How does a nanobody grip a site where exposed tryptophan rings lie among acidic and basic side chains? The rings offer surface to bury, but their charged neighbors give up water reluctantly. That was the problem posed by 4a-hydroxytetrahydrobiopterin dehydratase from Candidatus Amesbacteria.

The target sequence, possibly one domain of the protein: MVDDWKPEKGKLVRELILEDFDAAVKLVNRIAVIAGELDHHPDIRIYDYKKLRIELYSHKEKRVTEKDWELAQRIEELLQFNGGQVKA

The starting nanobody: QVQLQESGGGLVQPGGSLRLSCAASGSDFRILFMGWYRQVPGKERELVATIFRGGDTLFADSARGRFTISRGNAKNTVYLQMNNLKPEDTAVYYCWSVALGSKTGITWGQGTQVTVSS

Predicted complex (target, then binder):
Amino acid sequence: MVDDWKPEKGKLVRELILEDFDAAVKLVNRIAVIAGELDHHPDIRIYDYKKLRIELYSHKEKRVTEKDWELAQRIEELLQFNGGQVKA
Amino acid sequence: QVQLQESGGGLVQPGGSLRLSCAASGSDFRILFMGWYRQVPGKERELVATIFRGGDTLFADSARGRFTISRGNAKNTVYLQMNNLKPEDTAVYYCWSVALGSKTGITWGQGTQVTVSS
């Protein structure tokens, strides 16, 4: 079963289940580096101990934009490089 | 690597319909997220419609209820059906795609003009 990006209420959403809370925090920190490089930032929530929800949306435009898809692309590259650390 | 070819643009009266097509080649069509942007000269591009590789769709508010998007996997083509067209829909429409996890980023077509005028 492929875990994948889905639309939800007009946003790009990715849900992940990680090894533990520390793994979730480490992944968030790596995403923050990418967000800084792109000057475009996701909404991120760690919840239920080891679950990570990423929402991409351009608040200024009030919609998903090209920058959101660029960020999704970079996040997926990160997930593939760190496949041993990230469980979906 | 992915190449996108749009077609179906043209001149139409308000209230009319057009169907845009975007043929993709050079990659496995089934892994692509695809959609349509539009641009009026001097304005920012607007993401109009997206079809996710899992089949879900996402529309801009301006298009919701009037446009539909579908994919024909046998023809490696995504279709944008535009109904009840308004002068505000006049723009160049660009097909785009992304294969998430690829290093190539977003790929754009060359664009097709849609003009809605009486």

Every structure and outcome here was predicted by a model, and none was checked by experiment. Numbering runs sequentially along each chain, without an antibody scheme.

At the outset, the binder's Phe33, Phe52 and Trp96 gathered around the target's Trp69, while CDR3 also reached the target's Gln73. Each mutant was built on the running best, initially this starting design, and compared with it.

## Thr104Glu

Thr104Glu, in CDR3, left predicted binding about the same and was set aside. Threonine had only grazed the target's Gln73, and glutamate found no lasting partner, so the added charge apparently had little to act on.

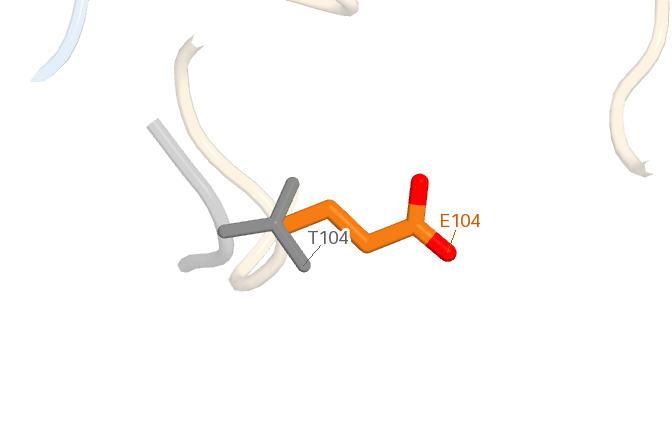
Thr104Glu, with the old side chain gray and the new one orange; target residues, blue in other close-ups, are too distant to appear. Here and below, any dashes link polar atoms that lie close in one sampled model; the text goes by what most predictions agree on, which may be fewer bonds.

## Phe52Lys and Leu100Phe

Pairing Phe52Lys in CDR2 with Leu100Phe in CDR3 was strongly disfavored by the calculation. Phe52 had rested against the target's Trp5, Lys6, Pro7, Leu12 and Trp69, and Leu100 against both tryptophans, Ala72, Gln73 and Glu76. The mutant could not be placed reliably. Burying a charge or crowding in a ring could each have been responsible.

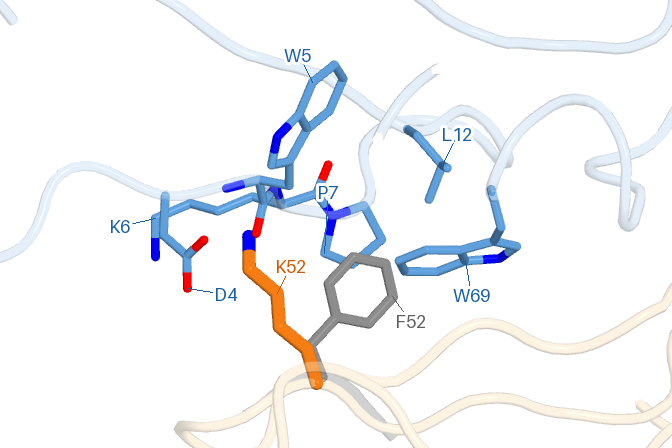
Phe52Lys, laid onto the earlier pose, beside target Trp5, Lys6, Pro7, Leu12 and Trp69.

## Gly105Arg

The CDR3 swap Gly105Arg made no appreciable difference in silico and was not kept. Glycine had lain at the fringe of the target's Gln73, and arginine made no stable contact. The binder's Thr104 gained a backbone hydrogen bond to Gln73, without evident benefit.

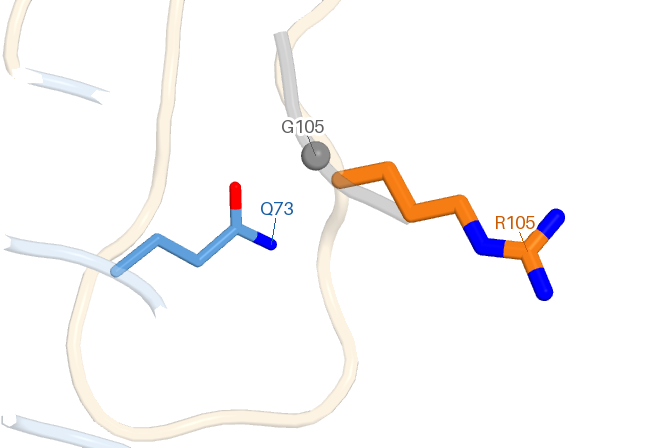
Gly105Arg near target Gln73.

## Arg53His and Gly54Arg

With Arg53His and Gly54Arg in CDR2, the nanobody was a poorer predicted binder. The salt bridge to the target's Asp4 passed from position 53 to the previously idle 54, while His53 touched and hydrogen-bonded to the same aspartate. Those contacts alone did not explain the decline.

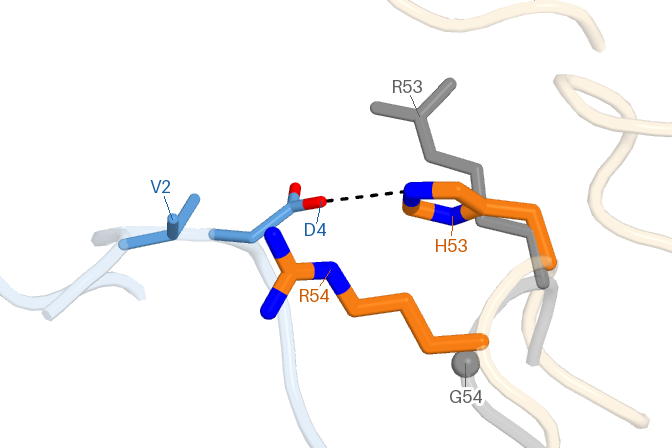
Arg53His and Gly54Arg with target Val2 and Asp4.

## Phe33Tyr and Asp56Ser

Phe33Tyr in CDR1 and Asp56Ser in CDR2 together performed on a par with the running best in silico. Tyrosine stayed on the target's Trp69 and added hydrogen bonds to the backbone of Asp4 and Trp5, while serine, like aspartate, leaned on target Pro7. The binder's Phe52 and Arg53 also picked up contacts at the target's N terminus. Perhaps the new polar bonds merely repaid the cost of displacing water. Neither swap was retained.

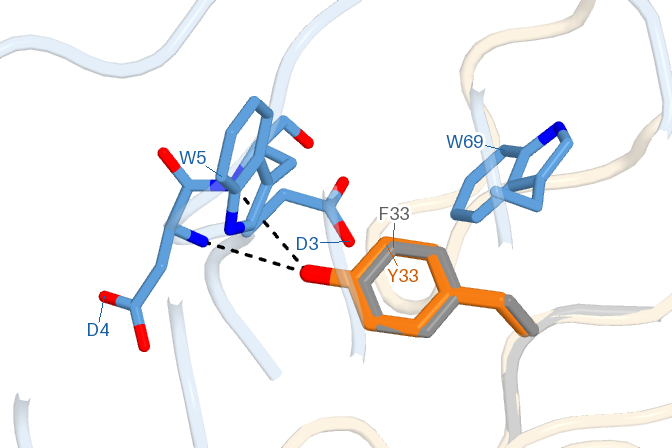
Phe33Tyr among target Asp3, Asp4, Trp5 and Trp69.

## Leu58Ile

Leu58Ile, in CDR2, was predicted to boost binding greatly and became the running best. Leucine had touched the target's Pro7, Gly10 and Val64; isoleucine, which branches nearer the backbone, met Pro7 and Trp69.

The whole nanobody shifted. Its Tyr37 now hydrogen-bonded to target Trp69, and its Leu32 and Phe33 reached Glu76 and Ala72, respectively. Its Arg45 lost a salt bridge to Glu66 and its Leu47 left Val64, but its Glu44 escaped the like charge of target Glu61. The gain probably came from this broader reseating.

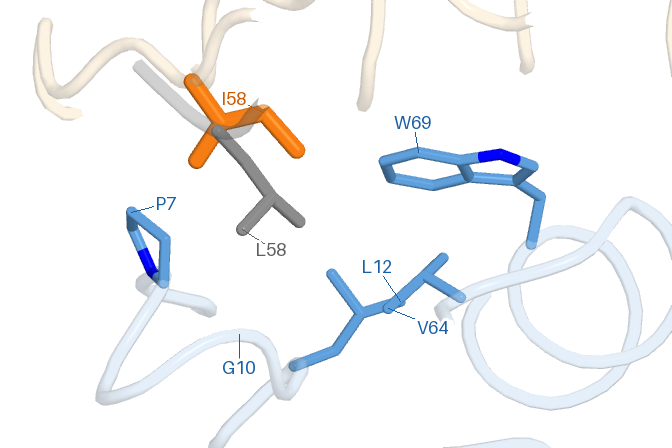
Leu58Ile with target Pro7, Gly10, Leu12, Val64 and Trp69.

## Gly105Leu

Gly105Leu made the nanobody far less likely to bind, by the model. In the shifted pose, Gly105 had formed a backbone hydrogen bond to the target's Gln73. Leucine gave that up to lie against target Glu70 and Arg74. The binder's Thr104 lost both of those partners and its Lys103 lost a backbone bond to Gln73, although Ile106 reached Glu70. A side chain, tolerated here in the earlier pose, now seemed to dislodge the loop.

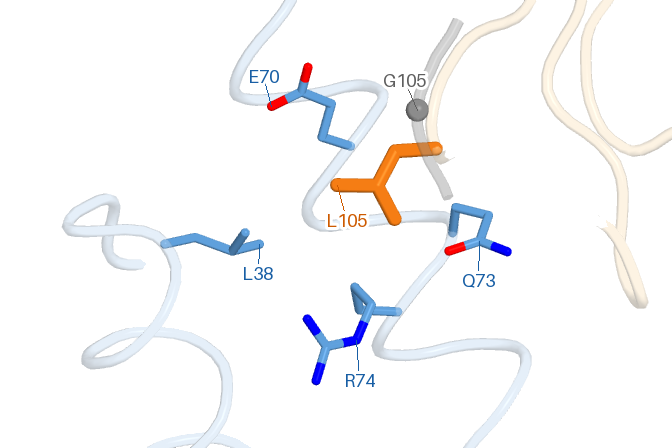
Gly105Leu beside target Glu70, Gln73 and Arg74.

## Arg30His and Phe33Leu

The CDR1 mutant carrying Arg30His and Phe33Leu badly underperformed in silico. Arg30 had hydrogen-bonded to the target's Gln80, and Phe33 had nestled against Trp5, Trp69 and Ala72. No trustworthy arrangement emerged afterward. Losing the aromatic ring was a plausible cause, though neither swap was tried alone.

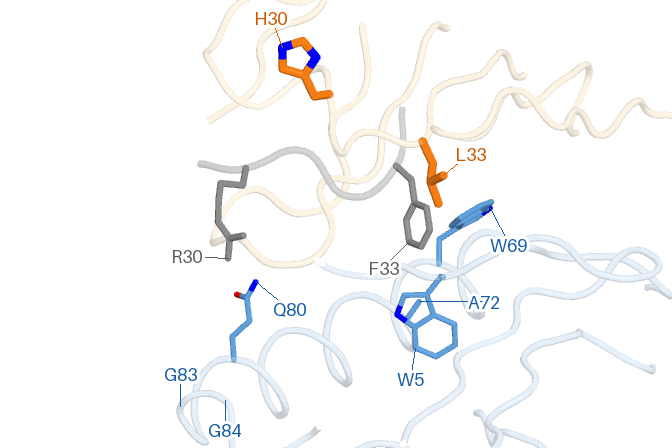
Arg30His and Phe33Leu with target Trp5, Trp69, Ala72 and Gln80.

## Arg30Ile

Arg30Ile gave a better predicted binder and was carried forward. The hydrogen bond to the target's Gln80 disappeared, and isoleucine made no persistent contact in its place, which left the improvement unexplained. Only in later models did Ile30 settle against target Val86, a suitably nonpolar partner.

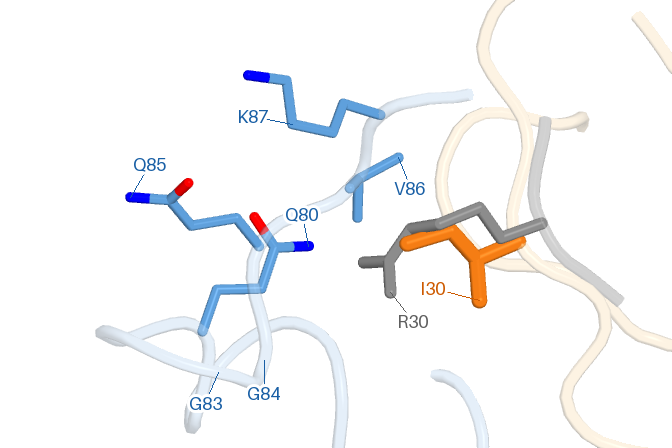
Arg30Ile near target Gln80 and the stretch from Gly83 to Lys87.

## Asp28Pro

The calculation was indifferent to Asp28Pro in CDR1, so aspartate stayed. Neither residue engaged the target steadily, and removing a charge while stiffening the backbone seemed to matter little there.

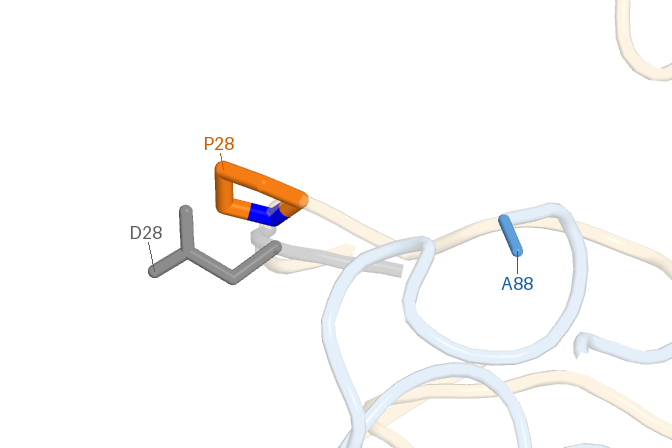
Asp28Pro with target Ala88.

## Phe29Leu

Next door, Phe29Leu left the nanobody about as likely to bind, by the model, and was dropped. Both side chains lacked a regular partner on the target, so the interface presumably had little to lose.

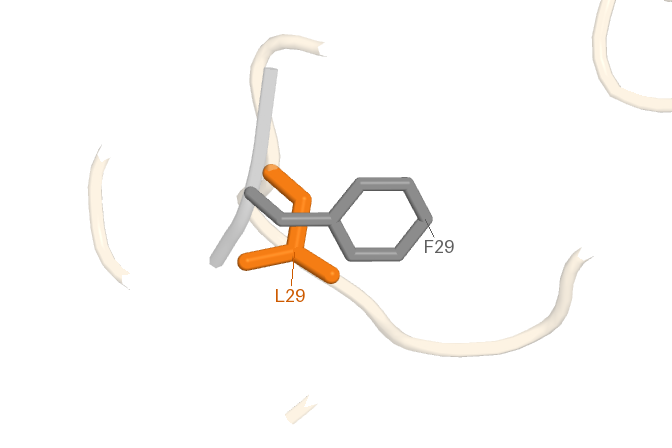
Phe29Leu, with no target residue near enough to draw.

## Phe52His

Phe52His was predicted to diminish binding sharply. Phenylalanine had filled the patch formed by the target's Trp5, Lys6, Pro7, Leu12 and Trp69, and with histidine the model found no dependable pose. This swap stood alone, and it agreed with the earlier lysine mutant in suggesting that the patch preferred a hydrophobic side chain to a polar one, even an aromatic one.

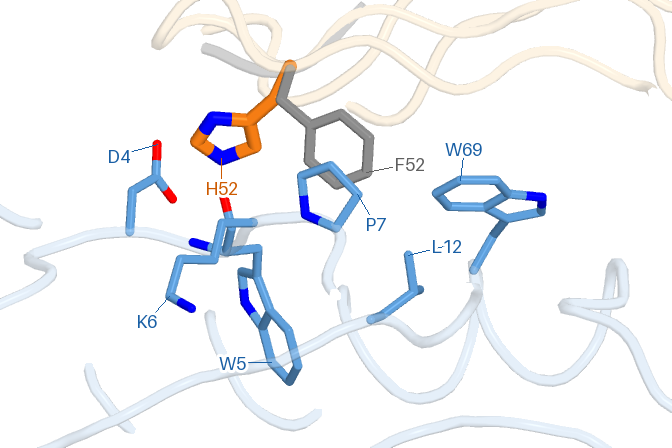
Phe52His, laid onto the earlier pose, among target Trp5, Lys6, Pro7, Leu12 and Trp69.

## Ile58Met and Thr104His

The combination of Ile58Met and Thr104His was favored by the calculation and became the running best. The longer, flexible methionine kept the target's Pro7 and Trp69 and added Gly10. Histidine preserved threonine's packing against target Glu70 and Arg74 and reached Glu77 with a hydrogen bond. In the framework, the binder's Glu44 gained a salt bridge to target Arg63. Either swap, or both, could have supplied the benefit.

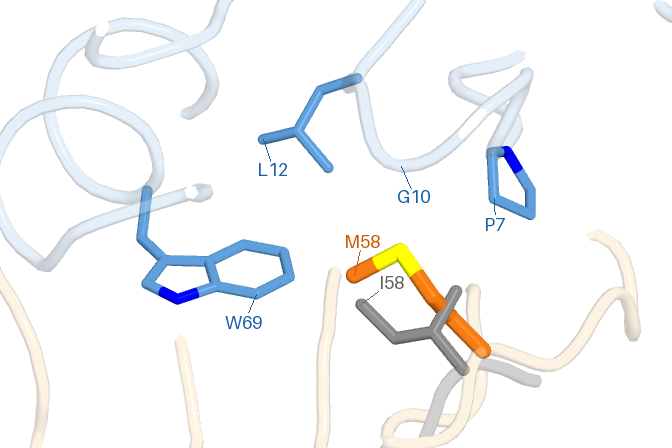
Ile58Met with target Pro7, Gly10, Leu12 and Trp69.

## Gly105Pro

Gly105Pro underperformed the running best in silico. Proline touched the target's Glu70 and Gln73, but the backbone hydrogen bonds to Gln73 from binder positions 103 and 105 vanished. The binder's Ile30 and Leu32 also lost Val86 and Gln73, respectively, while its Met58 gained Val64. Rigid and lacking an amide hydrogen, proline probably spoiled the loop's close approach, as leucine had.

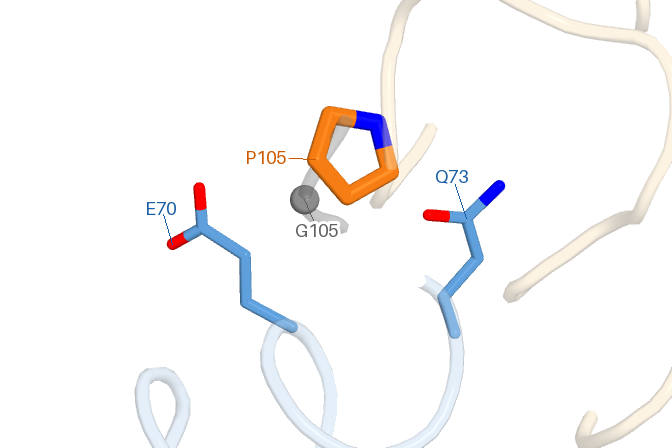
Gly105Pro beside target Glu70 and Gln73.

## His104Tyr

His104Tyr yielded a comparable predicted binder, and histidine remained. Tyrosine likewise lay against the target's Glu70 and Arg74 and hydrogen-bonded to Glu77, adding some packing there, while the binder's Phe52 lost touch with Trp69. Either polar ring appeared able to serve.

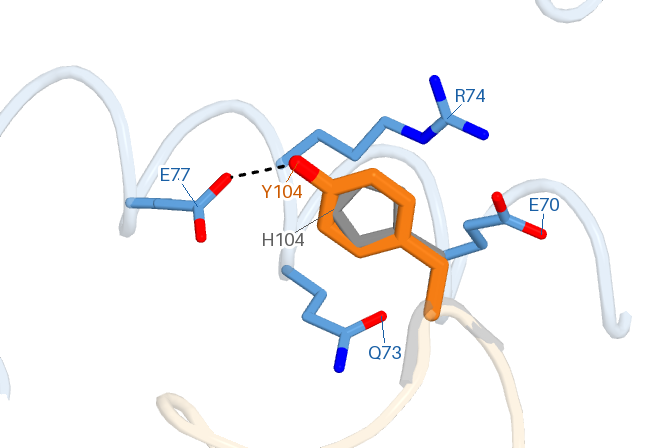
His104Tyr with target Glu70, Gln73, Arg74 and Glu77.

## Leu32Lys and Trp96Arg

Leu32Lys in CDR1 with Trp96Arg in CDR3 made binding much less likely, by the model. Leu32 had contacted the target's Gln73 and Glu76, and Trp96 had met Trp69. The mutant's position was too uncertain to interpret. Despite the acids nearby, positive charges apparently could not replace that packing, though the two effects were not separated.

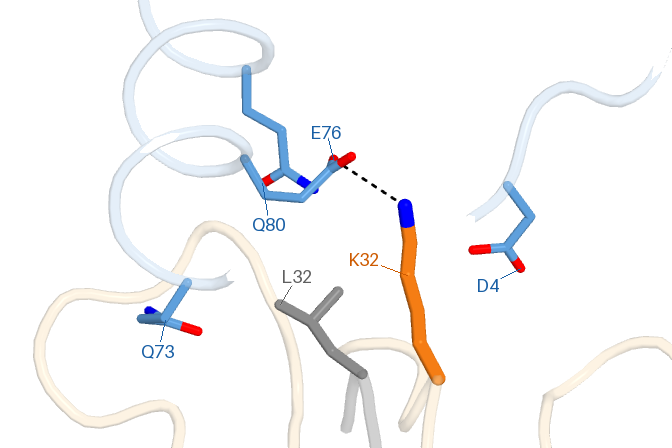
Leu32Lys near target Asp4, Gln73, Glu76 and Gln80.

## Ile106Leu

Ile106Leu, in CDR3, was neither favored nor disfavored by the calculation and was not adopted. Both isomers covered the target's Glu66 and Trp69, suggesting that branching mattered little here. The binder's Met58 gained target Val64, while its Ile30 lost Val86 and its Glu44 lost the bridge to Arg63.

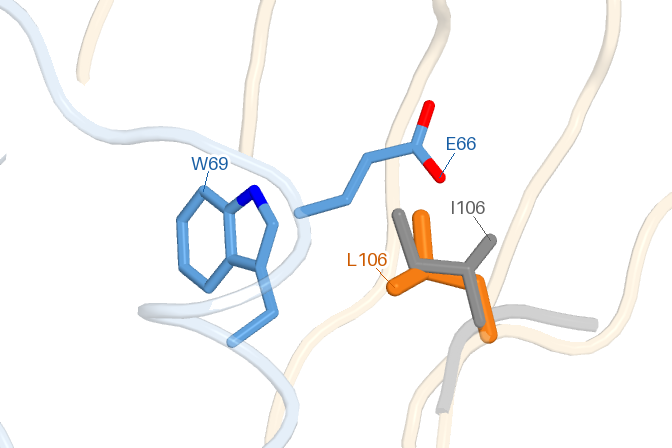
Ile106Leu against target Glu66 and Trp69.

## What this target wanted

The overall best carried Arg30Ile, Leu58Met (by way of isoleucine) and Thr104His. It was a far better predicted binder than the start, with a confidently modelled interface.

Its sequence: QVQLQESGGGLVQPGGSLRLSCAASGSDFIILFMGWYRQVPGKERELVATIFRGGDTMFADSARGRFTISRGNAKNTVYLQMNNLKPEDTAVYYCWSVALGSKHGITWGQGTQVTVSS

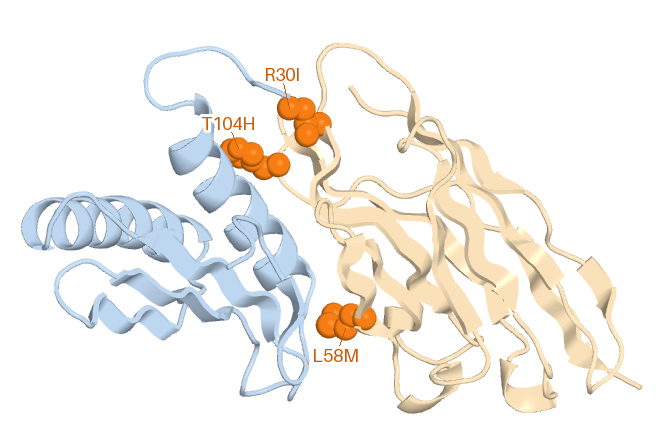
The final complex, with the target pale blue, the binder pale orange, and the side chains of Ile30, Met58 and His104 as orange spheres.

The predictions favored a largely hydrophobic enclosure for the target's Trp69, built from the binder's aromatic Phe33, Phe52 and Trp96, with a hydrogen bond from Tyr37. Isoleucine or methionine at binder position 58 spanned target Pro7 and Trp69, and either isoleucine or leucine served at 106.

Along the target's helix, they favored glycine at binder position 105, where the CDR3 backbone hydrogen-bonded to Gln73, and accepted histidine or tyrosine at 104, reaching Glu77. At the rim, they preferred isoleucine to arginine at binder position 30.

The changes to avoid, by the model, were polar residues at 52 and leucine or proline at 105 once the loop was seated. Paired swaps also cautioned, less directly, against removing the ring at 33, putting charges at 32 and 96, or moving the arginine from 53 to 54. Extra hydrogen bonds alone did not assure a better predicted binder.